The binder covers a stretch of β-strand on diaminopimelate epimerase from Chloroflexota, along with the loop and helix that flank it. It is an 80-residue minibinder, and its first strand lies alongside the target's strand.

The target sequence is: MELRLTLASMGNPHAIHWIDADVDQFPLARIGPQVEHHPLFPNRTNFQVVQVLSPEHVRHRVWERGTGITLASGTSASAVCAAGRLTGRTGDSITDSLPGGDLELSWDGQGSVFMTGPAARVFDAEWHEA

The starting binder is: MPTVTVDLYKEGDKYVGDLYNTEGEKIAIVETDGKSLKVRISNPKFKKEVLKALAEFFIPEDKTEEDFPLSIEFDESLNQ

Folding the sequences together gives this model.
């Protein structure tokens, strides 16, 4: 499969594929390992499939280097936030909807990406912190 | 911390990547077949940043840019 990728680093490498279609229809289990182990990436890579719903909201599925499909990943969401802004696909702040829940991220183009996780679930589970 | 992004696509039998810094400025173009890198950098001041990014994505961890087939050219018209 031929893919166009945005590469971004959060201290680890991420390859991001932007799609217009439903992320749940993307063949992640088949394509993910092909991207992770692609000859272009001798150190392997994390792989992100992102459906941009609006400049403030994306749906996101993760193939994590060395692991495979995961429900959430902070560095993956941060990479998507930064890359989305830099490529003009998103604004400064996004909701990143992952199978494990929504993350809120912002990056003003400088310094660190700021992320809050399922803090909105504090009332459901007192021992959770984002 | 984000530093450089690469917009990578296939062109014929090779891959081409546009490199952008955190200000959205295009600072280099890379061309690769998976075995070598040819890079055009818009300004010498970006060389270290560009090479660091290329090493992370495209150069084996146990090699340096000096040990990997790499050619560098400077071209100020790239982002003008």
């Amino acid at each position: 499969m031929e893919l166009r990728l945005t590469l971004a680093s959060m201290g680890n490498p991420h390859a991001i594929h932007w799609i217009d279609a439903d992320v749940d229809q993307f063949p992640l289990a088949r394509i993910g390992p092909q991207v992770e182990h692609h000859p272009l990436f001798p150190n392997r890579t994390n792989f992100q499939v992102v459906q941009v719903l609006s400049p403030e909201h994306v749906r996101h599925r993760v193939w994590e280097r060395g692991t495979g499909i995961t429900l959430a990943s902070g560095t993956s969401a941060s990479a998507v936030c930064a890359a989305g802004r830099l490529t003009g696909r998103t604004g400064d702040s996004i909701t990143d909807s992952l199978p494990g829940g929504d993350l809120e991220l912002s990056w003003d183009g400088q310094g660190s990406v700021f992320m809050t996780g399922p803090a909105a679930r504090v009332f459901d589970a007192e021992w959770h912190e984002a | 911390m984000p530093t450089v992004t690469v917009d990578l696509y296939k062109e014929g039998d090779k891959y081409v990547g546009d490199l952008y810094n955190t200000e959205g400025e295009k600072i280099a173009i890379v061309e690769t077949d998976g075995k070598s890198l040819k890079v055009r950098i818009s300004n010498p001041k970006f060389k270290k940043e560009v090479l660091k990014a290329l090493a992370e994505f495209f150069i084996p961890e146990d090699k340096t840019e000096e040990d990997f087939p790499l050619s560098i050219e400077f071209d100020e018209s790239l982002n003008q």

None of these binders has been made or tested, and all structures and binding effects are predictions. Each step mutates the template, meaning the best design so far, and mutations are carried forward only when predicted binding is improved.

What happens with Glu73Ser, in the binder's fifth strand?

Predicted binding is reduced. Neither glutamate nor serine keeps a steady contact with the target. Elsewhere, binder Leu8 loses its packing against target Leu7, while binder Thr5 and Asp7 gain contacts. These scattered changes do not clearly explain the result.

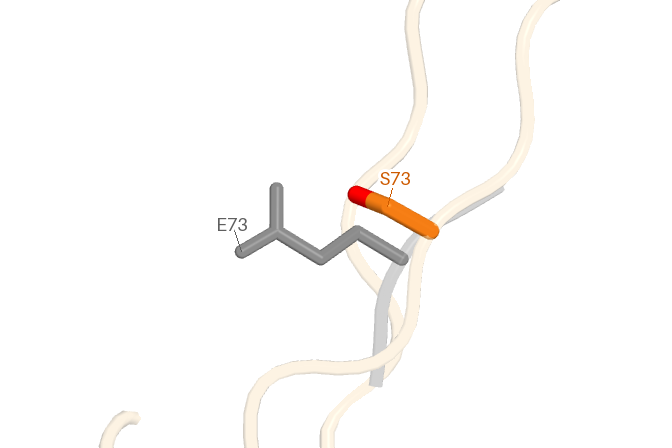
Glu73Ser has no target residue near enough to draw; close-ups show the old side chain in gray, the new in orange and target residues in blue. Throughout, dashed lines are the polar contacts of just the one model drawn; some don't hold up in repeat predictions, and the text doesn't count them.

How does Glu61Ile fare in the loop after the binder's first helix?

Predicted binding is essentially unchanged, and the template keeps glutamate. Isoleucine gives up the packing against target Asn43 but retains the backbone hydrogen bond to it. This suggests that the main chain matters more here than the side chain.

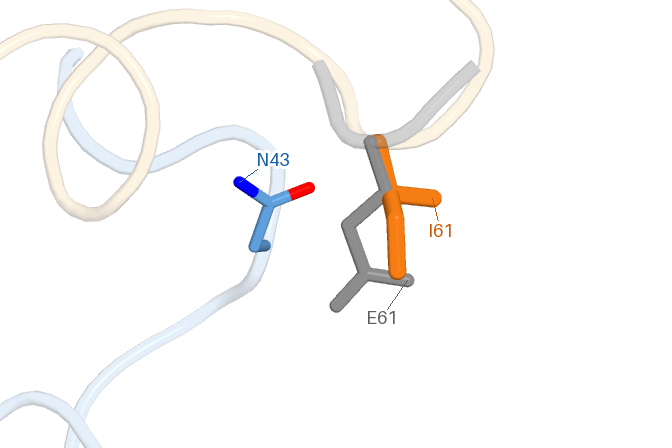
Glu61Ile is shown with target Asn43.

What does Val4Glu do in the binder's first strand?

It is expected to hurt. Both side chains only graze target Leu7, Ala8 and Ser9, though binder Leu8 also loses contact with target Phe41. Valine favors strand structure more than glutamate does, so the cost may lie in the strand's shape.

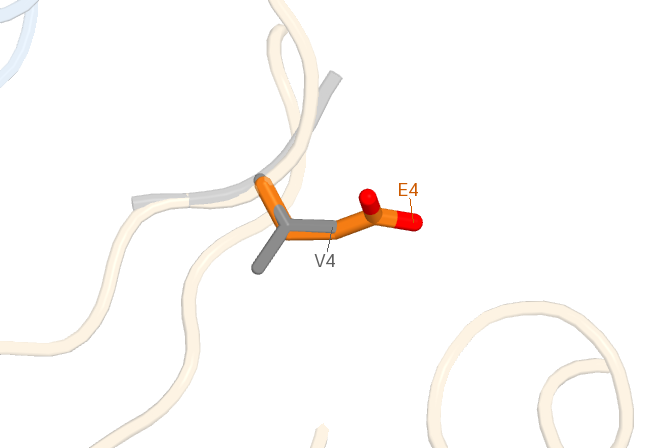
Val4Glu appears with no target residue close enough to draw.

And Glu56Ala, in the binder's first helix?

Predicted binding is reduced. Glutamate makes a hydrogen bond to target Ser9 and a backbone hydrogen bond to target Asn43. Alanine loses both and merely brushes target Pro13 and Asn43, probably because it is too short to reach across the gap.

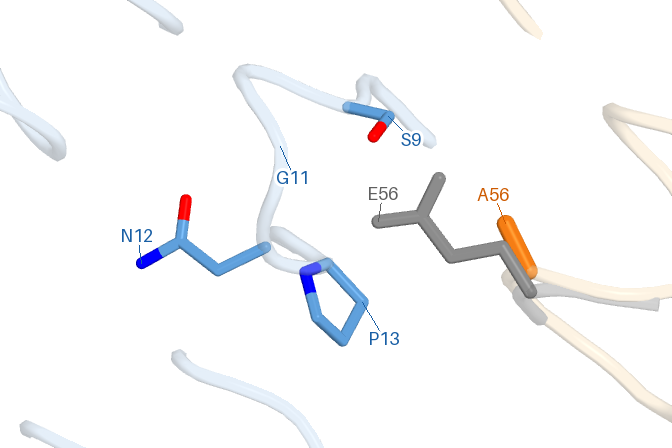
Glu56Ala is shown with target Ser9, Gly11, Asn12 and Pro13.

What follows from Pro2Ala, at the start of the binder's first strand?

The mutation is expected to hurt. Proline nestles among target Met10, Ala82, Trp107 and Val113. Alanine trades that packing for a backbone hydrogen bond with target Ser9, which apparently does not repay the lost nonpolar contact.

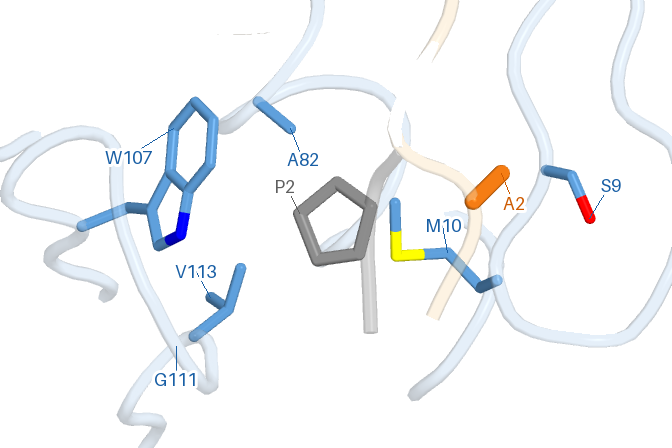
Pro2Ala is shown with target residues including Ser9, Met10, Ala82 and Trp107.

What is the effect of Pro60Ser, in the loop after the binder's first helix?

Predicted binding is sharply reduced. Both residues rest against target Pro42, and the contact lost elsewhere, between binder Leu8 and target Leu7, hardly explains so large a drop. Proline restricts the backbone and may hold its neighbors, binder Ile59 and Glu61, in position to bond with target Asn43.

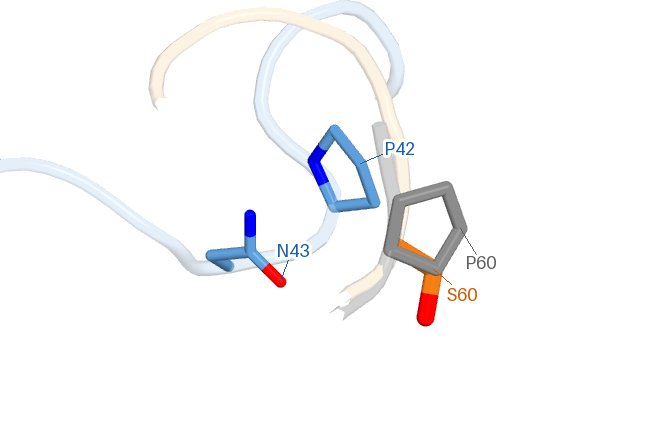
Pro60Ser appears beside target Pro42 and Asn43.

How does the binder respond to Asp7Met in its first strand?

Its predicted binding is reduced. Aspartate only skims target Arg4, Leu5 and Thr6, whereas methionine packs against target Thr6 and Thr87. Meanwhile, binder Leu8 parts from target Phe41. The added contact seems a poor trade, perhaps because threonines offer only a partly nonpolar surface.

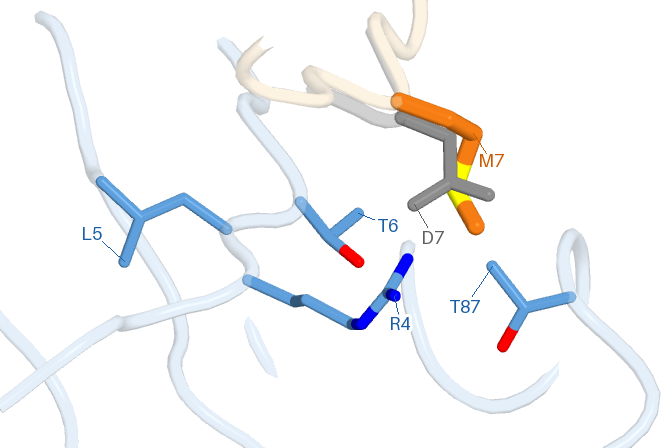
Asp7Met is shown with target Arg4, Leu5, Thr6 and Thr87.

What about Thr32Tyr, in the binder's third strand?

This step is expected to hurt. Tyrosine leans on target Leu40, which threonine scarcely reaches, but binder Leu8 loses its packing against target Leu7 and Phe41. The bulky ring may make its own contact at the expense of the fit nearby.

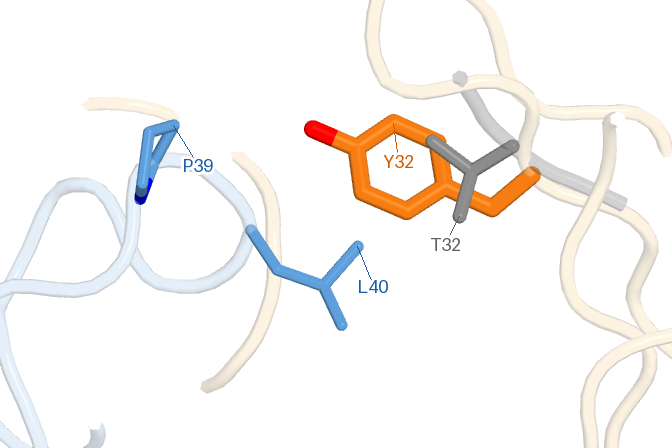
Thr32Tyr appears with target Pro39 and Leu40.

What comes of Phe57Met, in the binder's first helix?

Predicted binding is greatly reduced. Phenylalanine spans target Leu7, Ala8, Ser9 and Pro13, while methionine holds only Leu7 and Ala8. A new backbone bond between binder Thr3 and target Ser9 does not compensate. Both side chains are nonpolar, so the ring's broad, rigid shape is probably what suits this patch.

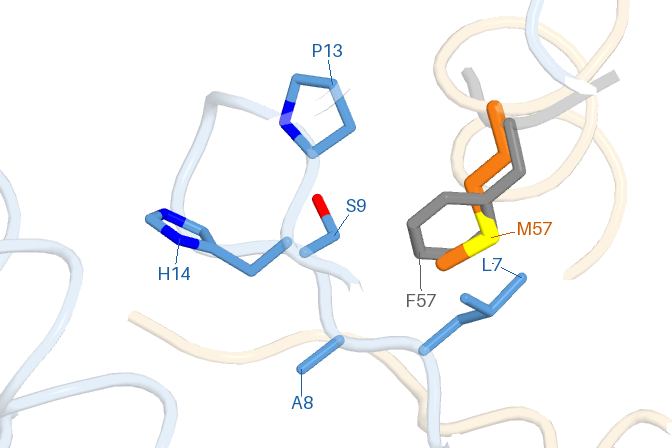
Phe57Met is shown with target Leu7, Ala8, Ser9, Pro13 and His14.

How does Tyr15Arg turn out in the binder's second strand?

It is expected to hurt. Tyrosine lies against target His38 and Leu40, and arginine keeps only the leucine contact. An aromatic ring may cover this target loop better than a flexible, charged chain does.

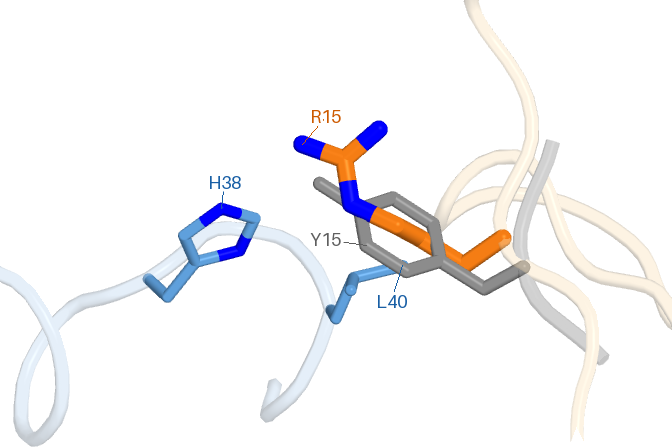
Tyr15Arg appears with target His38 and Leu40.

Back at the start of the binder's first strand, what does Pro2His do?

Predicted binding is reduced. Histidine loses proline's nonpolar packing and only brushes target Ser9 and Glu129. Binder Met1 and Thr22 also lose touch with target Gly111 and Trp107, respectively. Together with the alanine result, this suggests a preference for a compact nonpolar side chain larger than a methyl group.

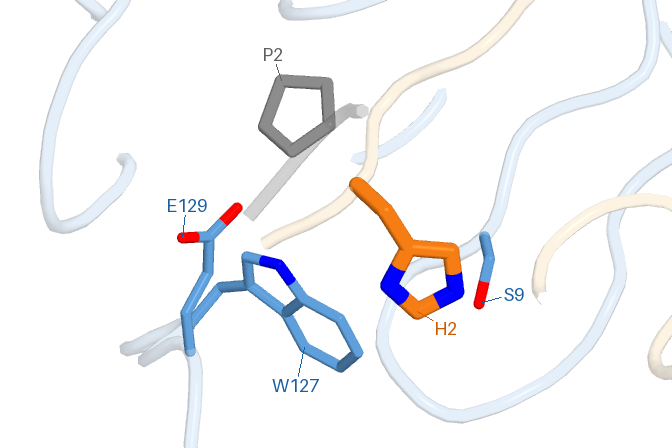
Pro2His is shown with target Ser9, Trp127 and Glu129, with the old binder laid onto the new pose.

What if Met1Gln at the binder's tip, Leu8Gln in its first strand and Phe58Ile in its first helix come together?

Predicted binding is greatly reduced, and the binder can no longer be placed reliably, so its new contacts are unknown. In the template, Met1 touches target Gly111, while binder Leu8 and Phe58 both pack against target Leu7 and Phe41. Disrupting that nonpolar cluster is a plausible cause, but no single mutation can be blamed.

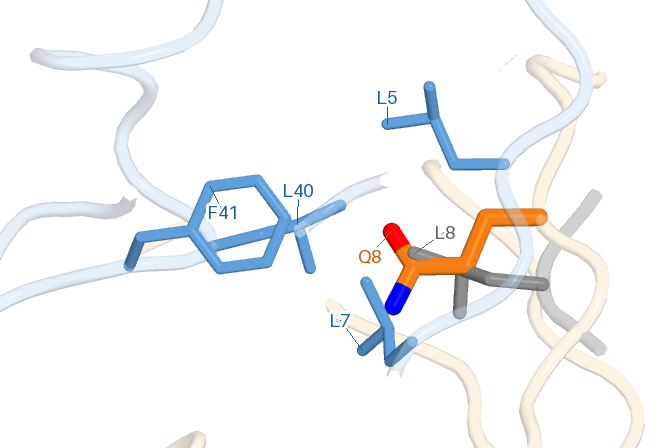
Leu8Gln is shown with target Leu5, Leu7, Leu40 and Phe41.

What happens with Thr5Lys, in the binder's first strand?

It is expected to hurt badly. Threonine sits against target Ala8, whereas lysine lies against target Thr6, Leu86 and Thr87, and binder Leu8 loses target Phe41. The cost may come from replacing a strand-favoring residue and bringing a charge near a leucine.

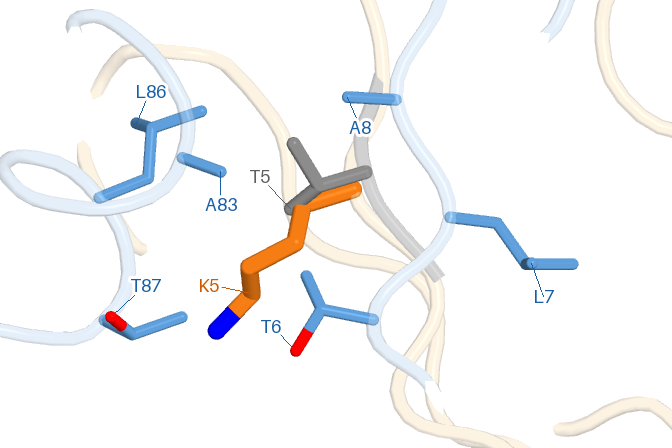
Thr5Lys appears with target residues including Thr6, Ala8, Leu86 and Thr87.

Further along that binder strand, how does Tyr9Ala fare?

Predicted binding is reduced. Tyrosine packs against target Arg4, and alanine makes no lasting contact. Binder Met1 and Leu8 lose some packing too. Aromatic rings pair well with arginine's flat, charged end, which may be what alanine cannot replace.

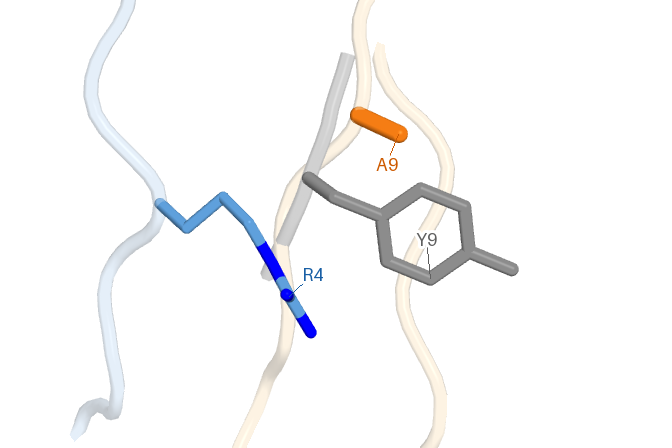
Tyr9Ala is shown beside target Arg4.

What does Glu56Ser do in the binder's first helix?

It is expected to hurt. Serine can form hydrogen bonds, yet the bonds to target Ser9 and Asn43 give way to glancing contacts. As with alanine, short reach is a likely reason.

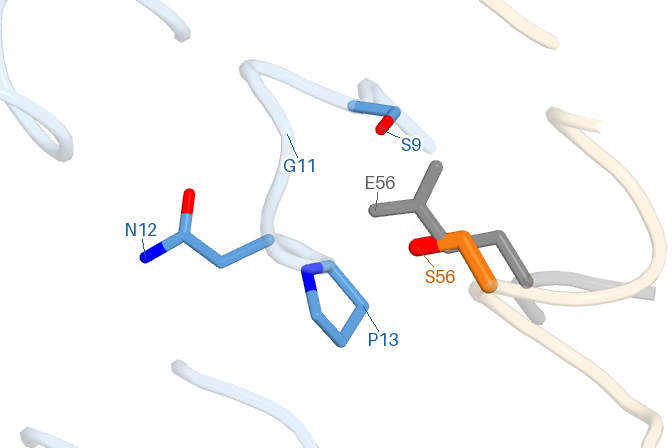
Glu56Ser appears with target Ser9, Gly11, Asn12 and Pro13.

And Glu49Leu, earlier in the same helix?

Predicted binding is improved, and this design becomes the template. Neither residue has a steady contact with the target, although binder Thr5 now packs against target Leu86. The benefit is presumably indirect: leucine favors helices and might settle the binder's own fold.

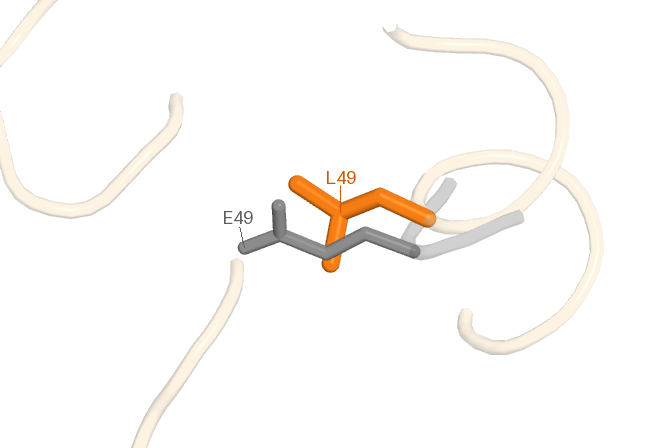
Glu49Leu is shown with no target residue near enough to draw.

What follows from Leu8Ile, in the binder's first strand?

Predicted binding is reduced, so leucine stays. Isoleucine keeps the backbone bond with target Leu5 and the contact with target Leu7, but packs against Leu5 in place of target Phe41. Branching closer to the backbone seems to keep it from reaching that ring.

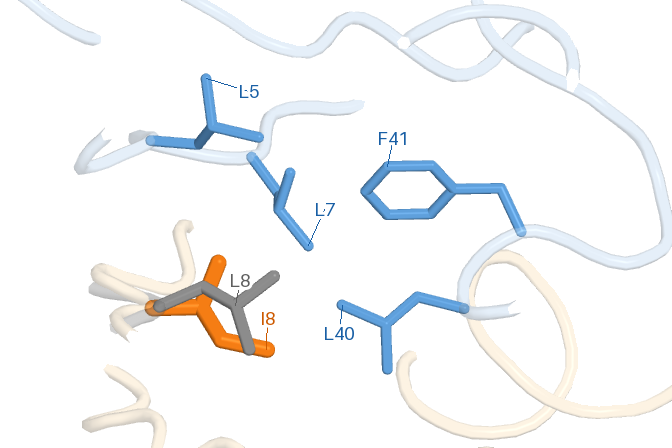
Leu8Ile appears with target Leu5, Leu7, Leu40 and Phe41.

How do Pro2Val in the binder's first strand, Thr22Val in a loop and Thr32Leu in the third strand fare together?

The combination is expected to help, and all three mutations join the template. Binder Val2 keeps proline's contacts with target Met10 and Ala82 but loses target Trp107. Binder Val22 now packs against that tryptophan, where threonine only grazes target Leu86. Binder Leu32, like the threonine it replaces, scarcely meets target Leu40. Better nonpolar coverage may explain the gain, but the credit cannot be divided.

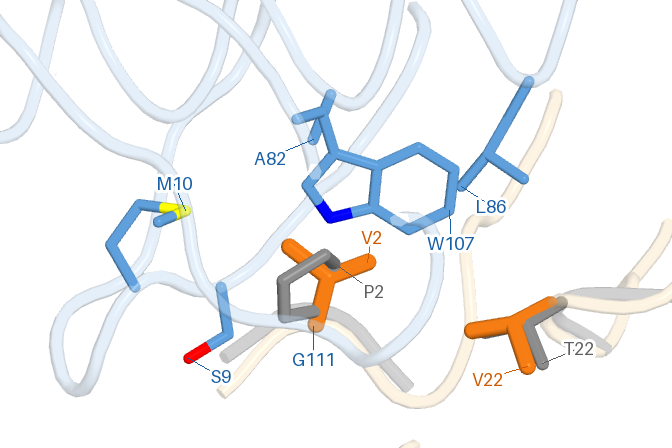
Pro2Val and Thr22Val are shown with target residues including Met10, Ala82, Leu86 and Trp107.

What is the effect of Glu56Lys, in the binder's first helix?

Predicted binding is improved, and the mutation is kept. Lysine packs against target Ser9, replacing glutamate's hydrogen bonds to target Ser9 and Asn43. Since alanine and serine both fare worse than glutamate, length may matter more here than a particular charge.

The binder also shifts, and its strand pairing slides by two residues. Binder Val4 takes over from Val6 as the backbone partner of target Leu7. Binder Val2 leaves target Met10 and Ala82 to pair with target Ser9, while binder Met1 moves onto Ala82. The gain may owe as much to this rearrangement as to lysine's own contact.

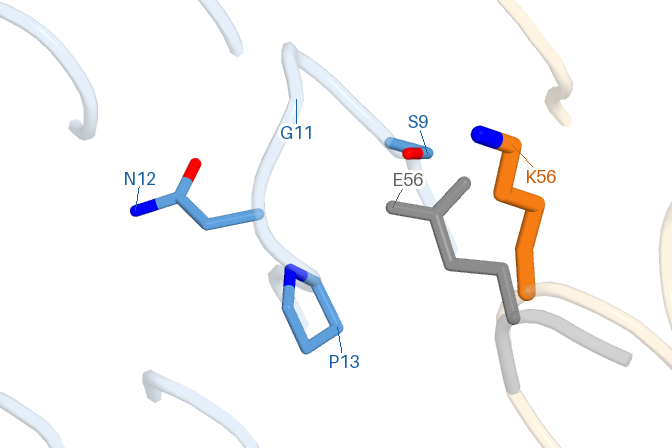
Glu56Lys is shown with target Ser9, Gly11, Asn12 and Pro13.

The best design overall carries Pro2Val, Thr22Val, Thr32Leu, Glu49Leu and Glu56Lys. Its predicted binding is greatly improved over the start, and its interface is modelled with confidence.

Its sequence is: MVTVTVDLYKEGDKYVGDLYNVEGEKIAIVELDGKSLKVRISNPKFKKLVLKALAKFFIPEDKTEEDFPLSIEFDESLNQ

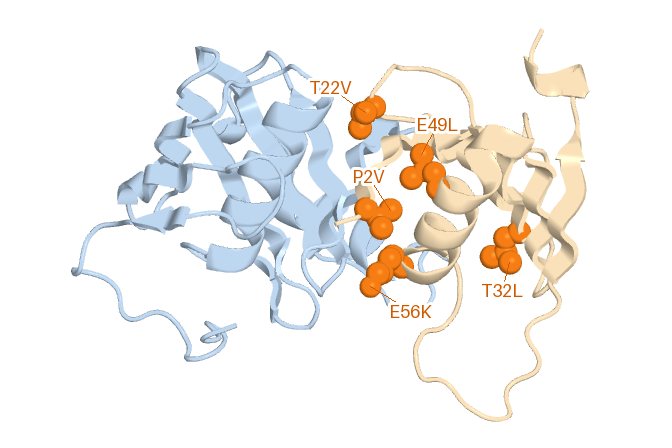
The whole final complex shows the target in pale blue, the binder in pale orange and the side chains that differ from the start as orange spheres.

What does this target want from a binder?

The predictions favor a strand that pairs with the target's own. In the final design, binder Val2, Val4, Val6 and Leu8 make backbone hydrogen bonds with target Ser9, Leu7, Leu5 and Leu3, respectively, and binder Asp7 forms a salt bridge with target Arg4.

Around that strand, they favor well-fitted nonpolar side chains. Binder Phe57 lays an aromatic ring across target Leu7, Ala8, Ser9 and Pro13, binder Leu8 and Phe58 meet target Phe41, and binder Tyr15 covers target His38 to Leu40. Binder Pro60 rests on target Pro42, between neighbors whose backbones bond to target Asn43. A long side chain is favored at binder position 56, leucine at 49, and aliphatic residues at 2, 22 and 32 as a group.

The predictions disfavor short side chains at binder position 56, serine at 60, isoleucine at 8, methionine at 7, tyrosine at 32, glutamate at 4, lysine at 5, alanine or histidine at 2, and loss of the rings at 9, 15 and especially 57. These cautions all come from before the strand slides, so they may not all hold in the final arrangement.